# Design review: a minibinder against a class I SAM-dependent methyltransferase

The starting design is a 66-residue, three-helix minibinder that lays its first helix against a class I SAM-dependent methyltransferase from Microbacteriaceae. All structures and outcomes here are computed predictions, not laboratory measurements.

Target: MSSTPRSNATPGVQTAPATDWTPYYDAQSGRAVRPVLRQVLELRDPAVPGTAIDLGCGGGIETRYLLQNGWRVHAIDADPASAGRVRVGLSDTQLGRLSFRSARFEELADSPEGLPAADLVNACFSLPFCAPESFPALWAQICAALRPGAGFSGELFGPHDSWAGRPDMNFHSRAEVDELLGGLHVHSLIEDDRLGFSAFGRRHWHVFHIVARRSA

Starting design: MKMTPKEIYRLVLLMSVDQYGASEEQIEKSRKVLKKVFKENLGVTDFDKHIESPDSALEIVKEAMK

Modelled complex:
Amino acid sequence: MSSTPRSNATPGVQTAPATDWTPYYDAQSGRAVRPVLRQVLELRDPAVPGTAIDLGCGGGIETRYLLQNGWRVHAIDADPASAGRVRVGLSDTQLGRLSFRSARFEELADSPEGLPAADLVNACFSLPFCAPESFPALWAQICAALRPGAGFSGELFGPHDSWAGRPDMNFHSRAEVDELLGGLHVHSLIEDDRLGFSAFGRRHWHVFHIVARRSA
Amino acid sequence: MKMTPKEIYRLVLLMSVDQYGASEEQIEKSRKVLKKVFKENLGVTDFDKHIESPDSALEIVKEAMK
């Protein structure tokens, strides 16, 4: 693992956090790339990568996958420590195609500049963490960022999810998801509404998996 | 493994979501890590007794944040 992040920013003072995020990284190791990202990429010629935004990039699994497939990636996460995590194992050429921005979804939603134009917006298991009052503006920013022919891959949560009572997250009925996607060509919309398990015990999942495109 | 209660709260949220579709092996690996984090940072010595859902984990962390 690289001990010094490489970025477009000036190489500089290593952050000296009192915080040890190693437990989080250990728990994330070995997770597969989310299927919606693979599916949206299958809708394009693999010889013609573009510019992607990875909203809520976390530990960088999807960002690294995109870079390995020739994409330019704007990786965005509220945790500034993700800057180092997304860079692990990348070549200098891949690092040259990566930018990282630390931002909360609420900040992005309020940004007058919006998101950069993109050929793909990937938001795997991240959008539910946007505050409900900010989500409509964030979704509008996502849609505005999609170039003609661009894809969207990601997940939203439904009202049966175990966390649906949380006031700081957003949840959508199937009808509301259909409305959000009304301006896009929906390639796949899979609703998973079931009891499952986690390292914390049982959890009821209510998840919409989305693969969609803006018309060319 | 030194983490503040606030950081552990975020850890629980992120790991709960990241475990969608995880194998039994990944779940067990994650659970071992979580047991260590909760013991070393929050003094929880019997994780299995106290934590039966993401919400029960968050309640313990919320108490430590006070």
């Amino acid at each position: 693992m690289s001990s010094t992040p490489r970025s477009n920013a000036t190489p500089g003072v290593q952050t000296a956090p009192a915080t040890d995020w190693t437990p989080y990284y250990d728990a994330q190791s070995g997770r597969a790339v989310r299927p919606v990202l693979r599916q949206v990429l299958e809708l394009r010629d693999p010889a013609v990568p573009g510019t992607a935004i990875d909203l809520g990039c976390g530990g960088g699994i999807e960002t690294r996958y995109l870079l390995q497939n020739g994409w330019r990636v704007h990786a965005i996460d509220a945790d500034p420590a993700s800057a180092g995590r997304v860079r692990v194992g990348l070549s200098d050429t891949q690092l040259g195609r990566l930018s990282f921005r630390s931002a909360r979804f609420e900040e992005l939603a309020d940004s007058p500049e919006g998101l950069p134009a993109a050929d793909l917006v990937n938001a795997c298991f991240s959008l539910p963490f946007c505050a409900p009052e900010s989500f409509p503006a964030l979704w509008a920013q996502i849609c505005a960022a999609l170039r003609p022919g661009a894809g969207f891959s990601g997940e939203l949560f439904g009202p049966h999810d175990s966390w649906a009572g949380r006031p700081d997250m957003n949840f959508h009925s199937r009808a509301e998801v259909d409305e959000l996607l009304g301006g896009l060509h929906v390639h796949s919309l899979i609703e998973d509404d079931r009891l499952g398990f986690s390292a914390f015990g049982r959890r009821h999942w209510h998840v919409f998996h989305i693969v969609a495109r803006r018309s060319a | 493994m030194k983490m503040t209660p606030k950081e552990i709260y975020r850890l629980v949220l992120l790991m709960s979501v990241d475990q969608y579709g995880a194998s039994e092996e990944q779940i067990e690996k994650s659970r071992k890590v979580l047991k260590k984090v909760f013991k070393e940072n929050l003094g929880v010595t019997d994780f299995d007794k106290h934590i039966e859902s993401p919400d029960s984990a968050l309640e313990i962390v919320k108490e430590a944040m006070k």

Binder helix 1 meets a largely aromatic surface that includes target Tyr24, Phe125, Phe129, Trp163 and Phe200. Just past that helix, binder Tyr20 reaches target Asp192 and His209. Helix 2 runs beside target Pro23 and Ala199, while helix 3 and the loop before it lie against target Trp163, Phe200 and Arg202. Each variant edits the working design, the best binder so far.

1. Here's my read on M1F with K29H: probably no real difference in predicted affinity. Binder Phe1 gives up the methionine's contact with target Pro23. In helix 2, His29 trades the lysine's hydrogen bond to target Ser29 for one to the backbone of target Asp26, and touches target Ala27. The exchanges may balance, and neither edit is kept.

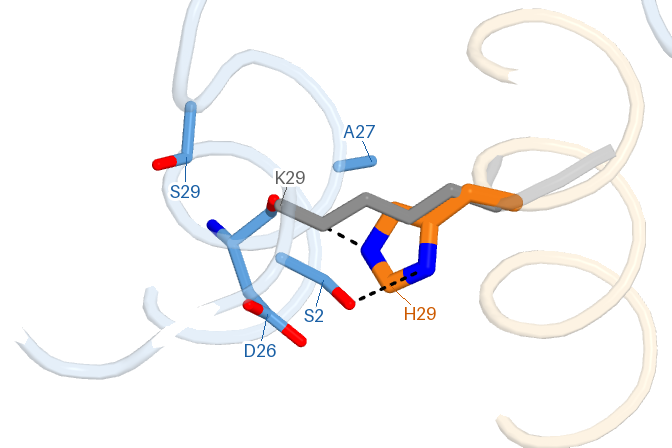
K29H near target Asp26, Ala27 and Ser29, with the old side chain gray, the new one orange and target residues blue. Only one of the repeated predictions is pictured each time, with dashes for its possible hydrogen bonds; the text follows the consensus of the predictions, so the two can differ.

2. With the working design as the baseline, E7Y with V17W lowers predicted affinity. Binder position 7 shifts from target Thr19 to Asp20 and Trp21. Binder Trp17 still meets target Phe125, Phe129 and Phe157 but loses Trp163, and binder Leu13 loses target Phe129. The indole may be too bulky for this aromatic cluster, though either edit could be responsible.

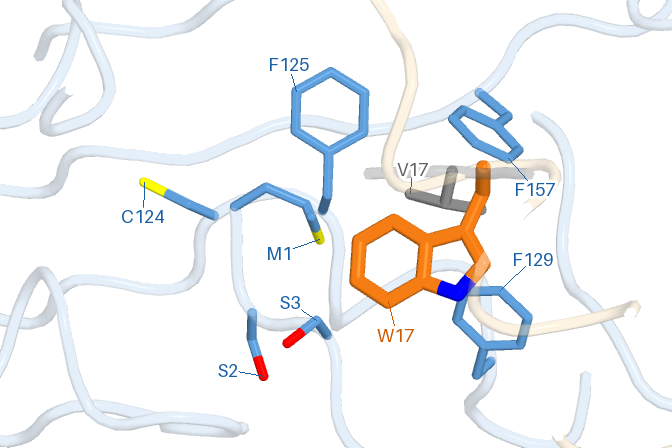
V17W beside target Phe125, Phe129 and Phe157.

3. Q26L with I27Q is predicted to leave the binder holding the target more tightly. In helix 2, Leu26 rests against target Arg31, which the glutamine only grazed, while Gln27 meets target Phe197 and Ser198 instead of Ala199. Leucine may suit the arginine's aliphatic stem, and glutamine the partly polar strand. Both edits enter the working design.

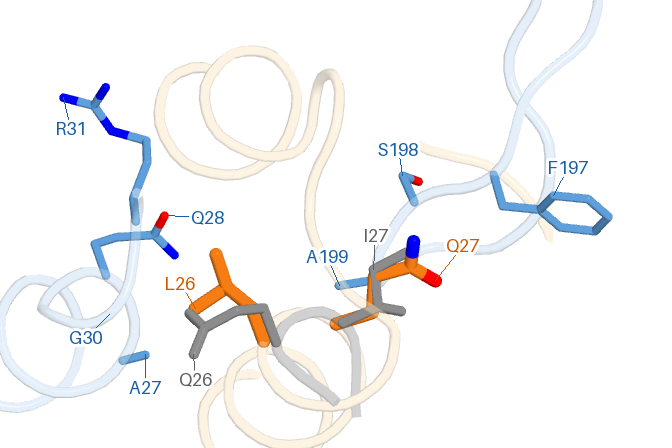
Q26L and I27Q with target Arg31, Phe197, Ser198 and Ala199.

4. My read on S16F with R31M is a loss in predicted affinity. Binder Phe16 keeps target Trp163 and Phe200 and adds Arg203 and Trp205, but binder Met15 loses target Phe200. Binder Met31 cannot make the arginine's hydrogen bond to the backbone of target Ala199. Crowding along helix 1 or that missing bond could outweigh the added contact.

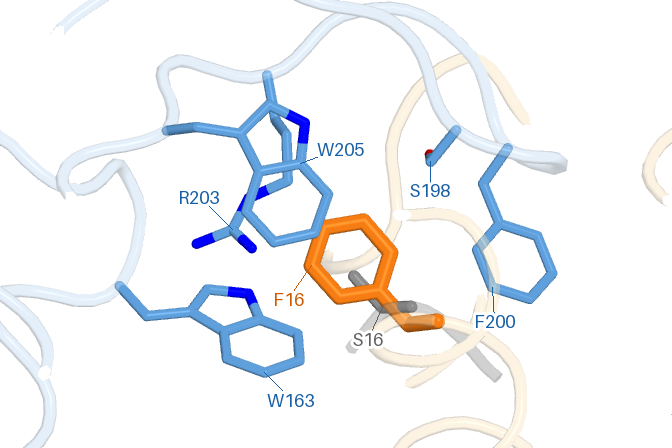
S16F among target Trp163, Phe200, Arg203 and Trp205.

5. Against the working design, Y20F with S30A keeps predicted affinity at baseline. Binder Phe20 stays among target Phe125, Trp205 and Val207, but lacks the hydroxyl that bonded to target Asp192 and His209. Binder Ala30 likewise drops a hydrogen bond to target Gln28. The ring at position 20 seems to matter more than its hydroxyl. Neither edit is kept.

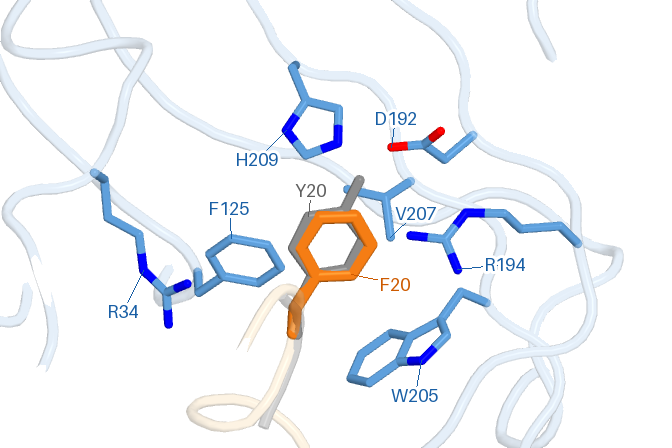
Y20F with target Phe125, Asp192, Trp205, Val207 and His209.

6. L13Y with L26Y is expected to leave the binder less tightly bound. Binder Tyr13 retains target Phe129 and Trp163 and adds Arg166, while binder Tyr26 leaves target Arg31 for Ala27 and Gln28. The backbone of binder Asp18 also loses its hydrogen bond to target Arg34. Weaker engagement of target Arg31 and Arg34 is one plausible cause.

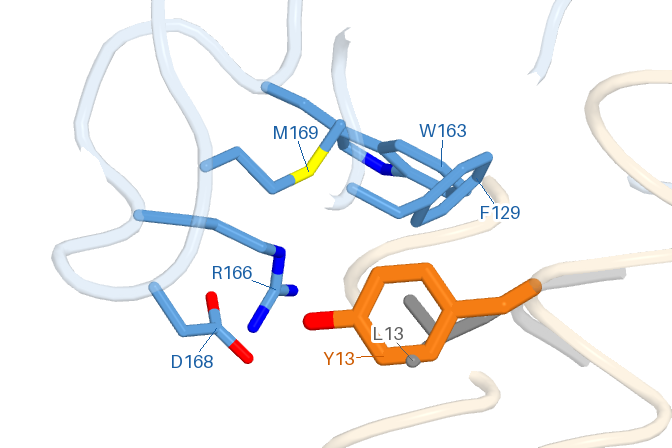
L13Y beside target Phe129, Trp163 and Arg166.

7. I read L11F with L26G as a loss in predicted affinity. Binder Phe11 meets target Trp21 and Tyr24 just as the leucine did, but binder Gly26 has no side chain to offer target Arg31. Glycine may also loosen helix 2. Binder Gln19 loses its hydrogen bond to the backbone of target Ala199 as well.

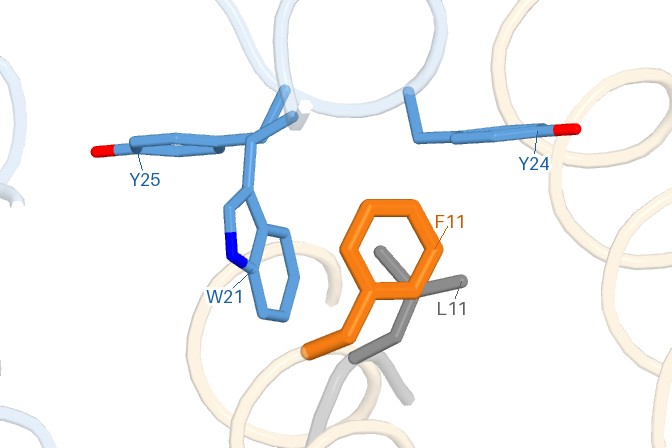
L11F with target Trp21, Tyr24 and Tyr25.

8. Relative to the working design, L26G with Q27Y lowers predicted affinity sharply. Binder Gly26 again releases target Arg31, although binder Tyr27 keeps target Phe197 and Ser198 and bonds to the Phe197 backbone. Binder Met15, Val17 and Leu34 lose target Phe200, Trp163 and Ala199 respectively, suggesting that a disturbance in helix 2 spreads across the hydrophobic interface.

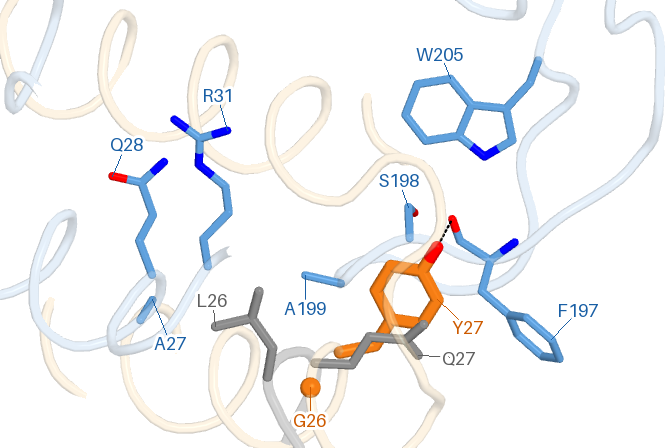
L26G and Q27Y near target Arg31, Phe197 and Ser198.

9. V12L with Q27V is predicted to leave the binder far less tightly bound. Binder Leu12 stays on target Phe200, but the short Val27 loses target Phe197 and only brushes Ser198 and Ala199. Binder Val17 also parts from target Trp163. Like the original isoleucine, a β-branched valine may fit position 27 poorly, though added bulk at 12 could contribute.

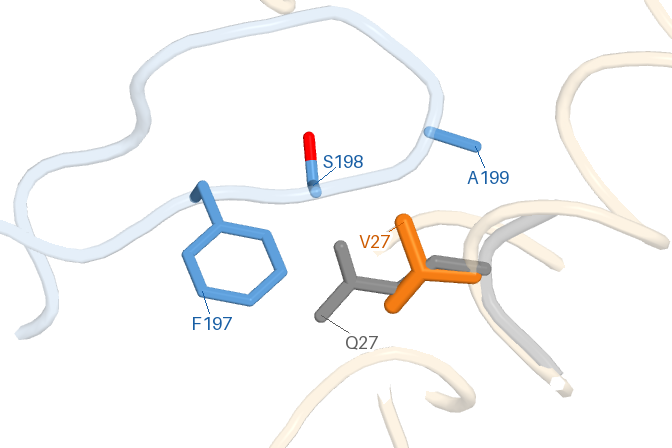
Q27V with target Phe197, Ser198 and Ala199.

10. Here's my read on Q19N with Q27Y: a loss in modelled affinity. At the end of helix 1, Asn19 preserves the glutamine's contacts with target Ser198 and Ala199. Binder Tyr27 slips off target Phe197 and bonds to the backbone of target Ser198. This fits a preference for glutamine at 27, without ruling out a cost from the shorter Asn19.

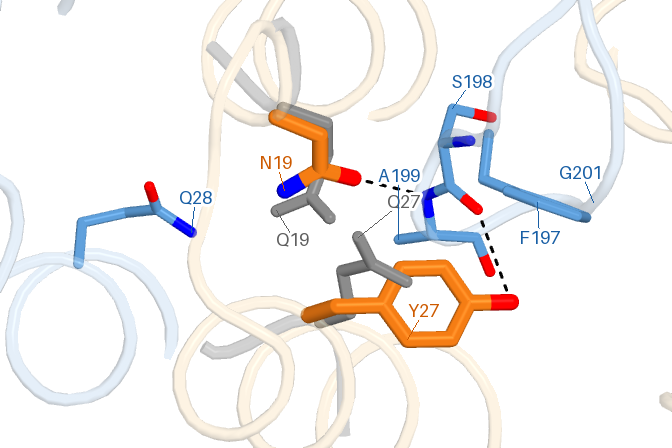
Q19N and Q27Y beside target Phe197, Ser198 and Ala199.

11. With the working design as the baseline, S16D with G21D raises predicted affinity. Binder Asp16 keeps the serine's place against target Trp163 and Phe200, adding hydrogen bonds to target Trp163 and Ser198 and a salt bridge with target Arg203. In the binder's loop, Asp21 merely skims target Arg194. A compact carboxylate meeting several donors makes Asp16 the likelier contributor, though it is not tested alone. Both edits are carried forward.

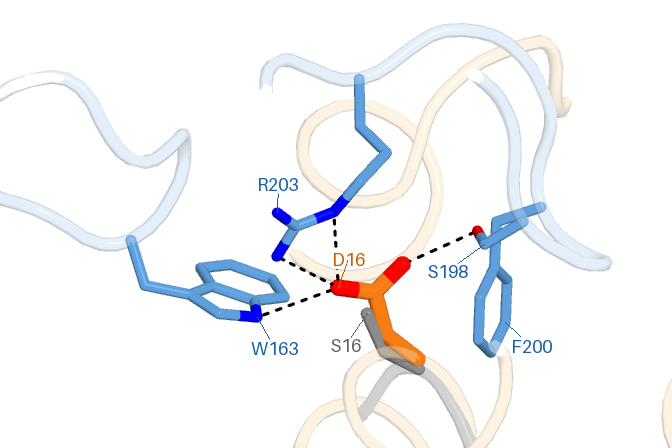
S16D among target Trp163, Ser198, Phe200 and Arg203.

12. A22D with P54A is expected to loosen the binder's hold. Binder loop position 22 makes no lasting target contact before or after. At the start of helix 3, Ala54 keeps target Trp163 and Phe200 but loses Arg203, and binder Gln19 loses its bond to the backbone of target Ala199. Either edit might alter how the helices sit.

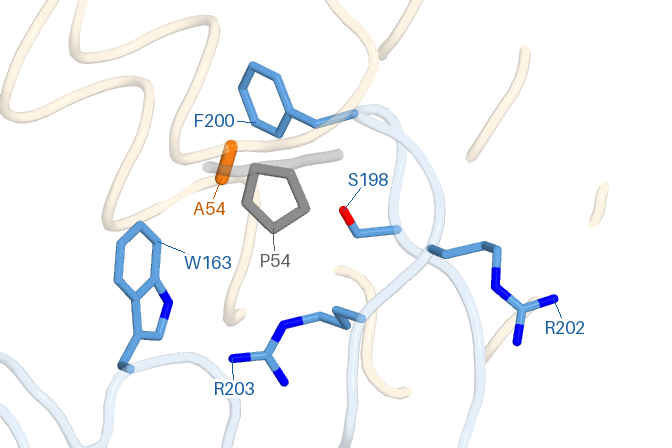
P54A near target Trp163, Phe200 and Arg203.

13. My read on V33T with I51L is a drop in predicted affinity. In helix 2, Thr33 keeps target Pro23 but loses Ala27, while Leu51 in the binder's loop makes firmer contact with target Phe200. A hydroxyl facing a small nonpolar patch may be the cost, though the two effects cannot be separated.

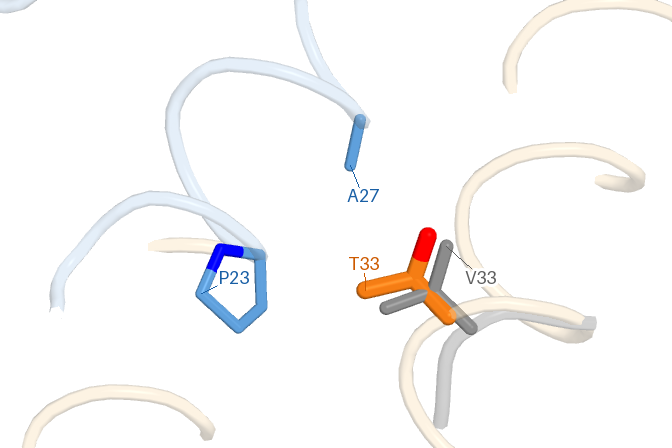
V33T with target Pro23 and Ala27.

14. Compared with the working design, L11W with P54A leaves predicted affinity about level. Binder Trp11 adds target Pro23 to Trp21 and Tyr24, and binder Ala54 again loses target Arg203. Binder Asp18 leaves target Tyr24 for salt bridges with target Arg31 and Arg34. Either P54A costs little or these gains offset it. Neither edit is kept.

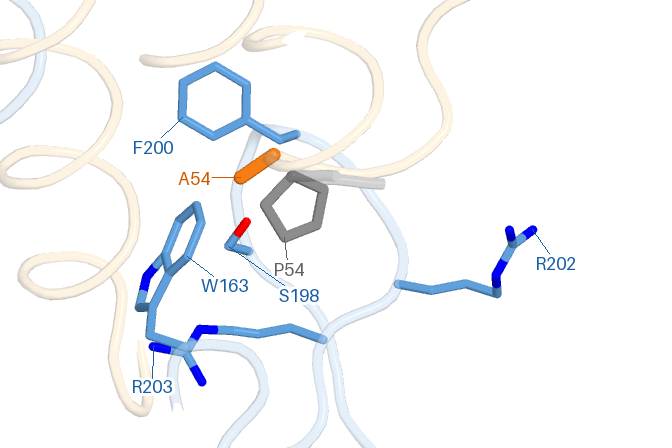
P54A with target Trp163, Phe200, Arg202 and Arg203.

15. V12H with L14W is predicted to leave binding much weaker. Binder His12 touches target Trp163 as well as Phe200, while binder Trp14 keeps target Phe129 but loses Trp21 and Tyr24. Binder Gln19 also loses its bond to the backbone of target Ala199. The larger rings, one of them polar, may keep helix 1 from seating properly.

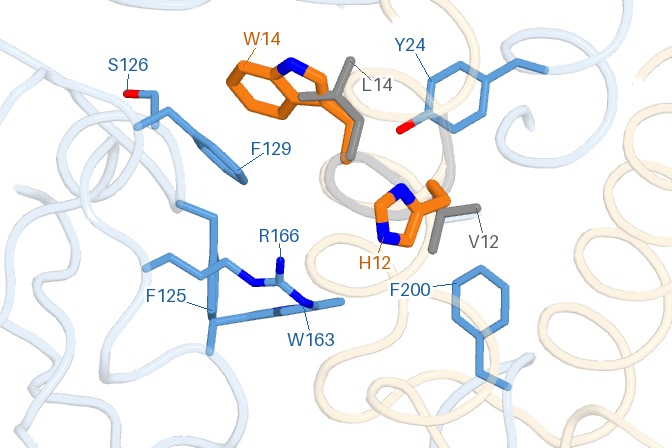
V12H and L14W with target Tyr24, Phe129, Trp163 and Phe200.

16. I read L11F with Q19N as a loss in computed affinity. Binder Phe11 retains target Trp21 and Tyr24, and binder Asn19 retains target Ser198 and Ala199, including the hydrogen bond. The contacts do not explain this result, though each edit also appears in an earlier variant predicted to be weaker.

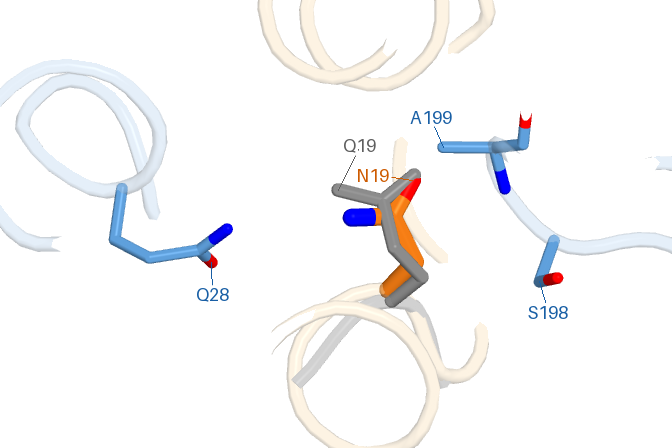
Q19N beside target Gln28, Ser198 and Ala199.

17. Against the working design, E7K with I51V raises predicted affinity. Binder Lys7 gives up the glutamate's hydrogen bond to target Thr19, and binder Val51 settles onto target Phe200, which the isoleucine hardly reached. Binder Asp18 exchanges target Tyr24 for salt bridges with target Arg31 and Arg34. These changes may help, but similar ones appear in variants 13 and 14 without a gain, so the cause is uncertain. Both edits join the working design.

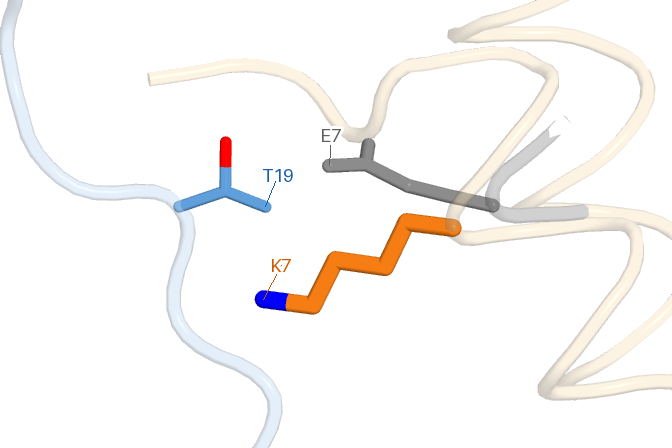
E7K near target Thr19.

18. Y9M with D55I is expected to leave the binder about as tightly bound. Binder Met9 loses the tyrosine's hydrogen bond and contact with target Arg166, while Ile55 in helix 3 leans on target Trp163, which the aspartate only grazed. New hydrophobic contact may compensate for the lost polar one. The working design is unchanged.

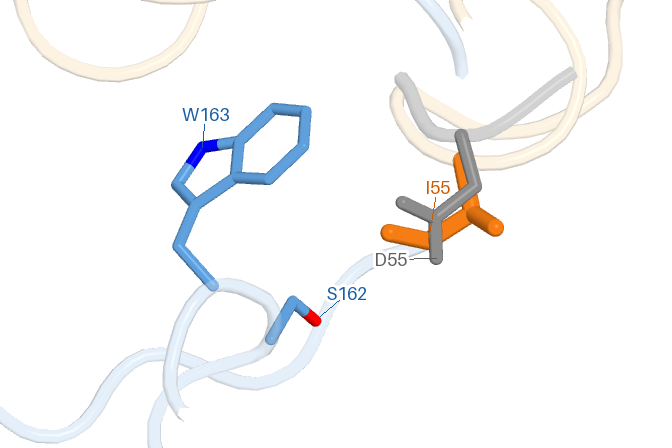
D55I beside target Ser162 and Trp163.

The best design is variant 17, which carries E7K, S16D, G21D, Q26L, I27Q and I51V. It is predicted to bind far better than the starting design, and its interface is modelled with confidence.

Final design: MKMTPKKIYRLVLLMDVDQYDASEELQEKSRKVLKKVFKENLGVTDFDKHVESPDSALEIVKEAMK

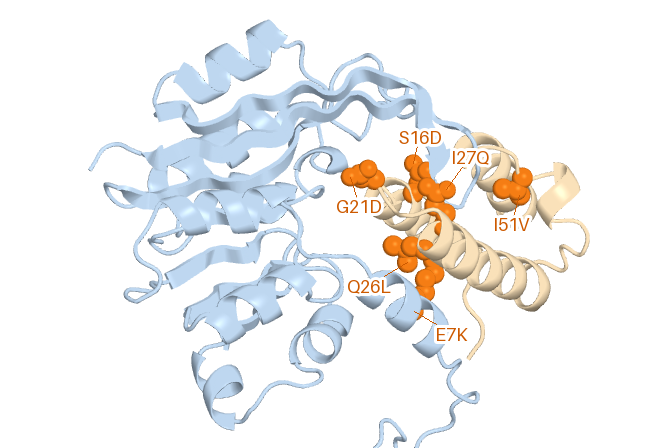
The final complex, with the target pale blue, the binder pale orange and the side chains that differ from the start as orange spheres.

Because the edits come in pairs, preferences at single positions are inferences. The predictions favor moderately sized aliphatic side chains at binder positions 11 to 15 and 17, where helix 1 meets the target's aromatic surface. Among and beyond these, they favor matched polar groups: binder Asp16 for target Trp163, Ser198 and Arg203, binder Asp18 for target Arg31 and Arg34, and binder Gln19 for the backbone of target Ala199. Binder position 20 accepts tyrosine or phenylalanine.

In helix 2, the favored pair is Leu26 against target Arg31 and Gln27 beside target Ser198, supported by the bond from binder Arg31 to target Ala199. Binder Val51, Pro54 and Ala57 cover target Phe200 with compact nonpolar side chains, while binder Glu52 and Ser53 supply backbone hydrogen bonds.

The predictions lean against aromatic rings at binder positions 12 to 14, 16 and 17, phenylalanine at 11 (although tryptophan is tolerated in one pairing), asparagine at 19, glycine or tyrosine at 26, and valine or tyrosine at 27.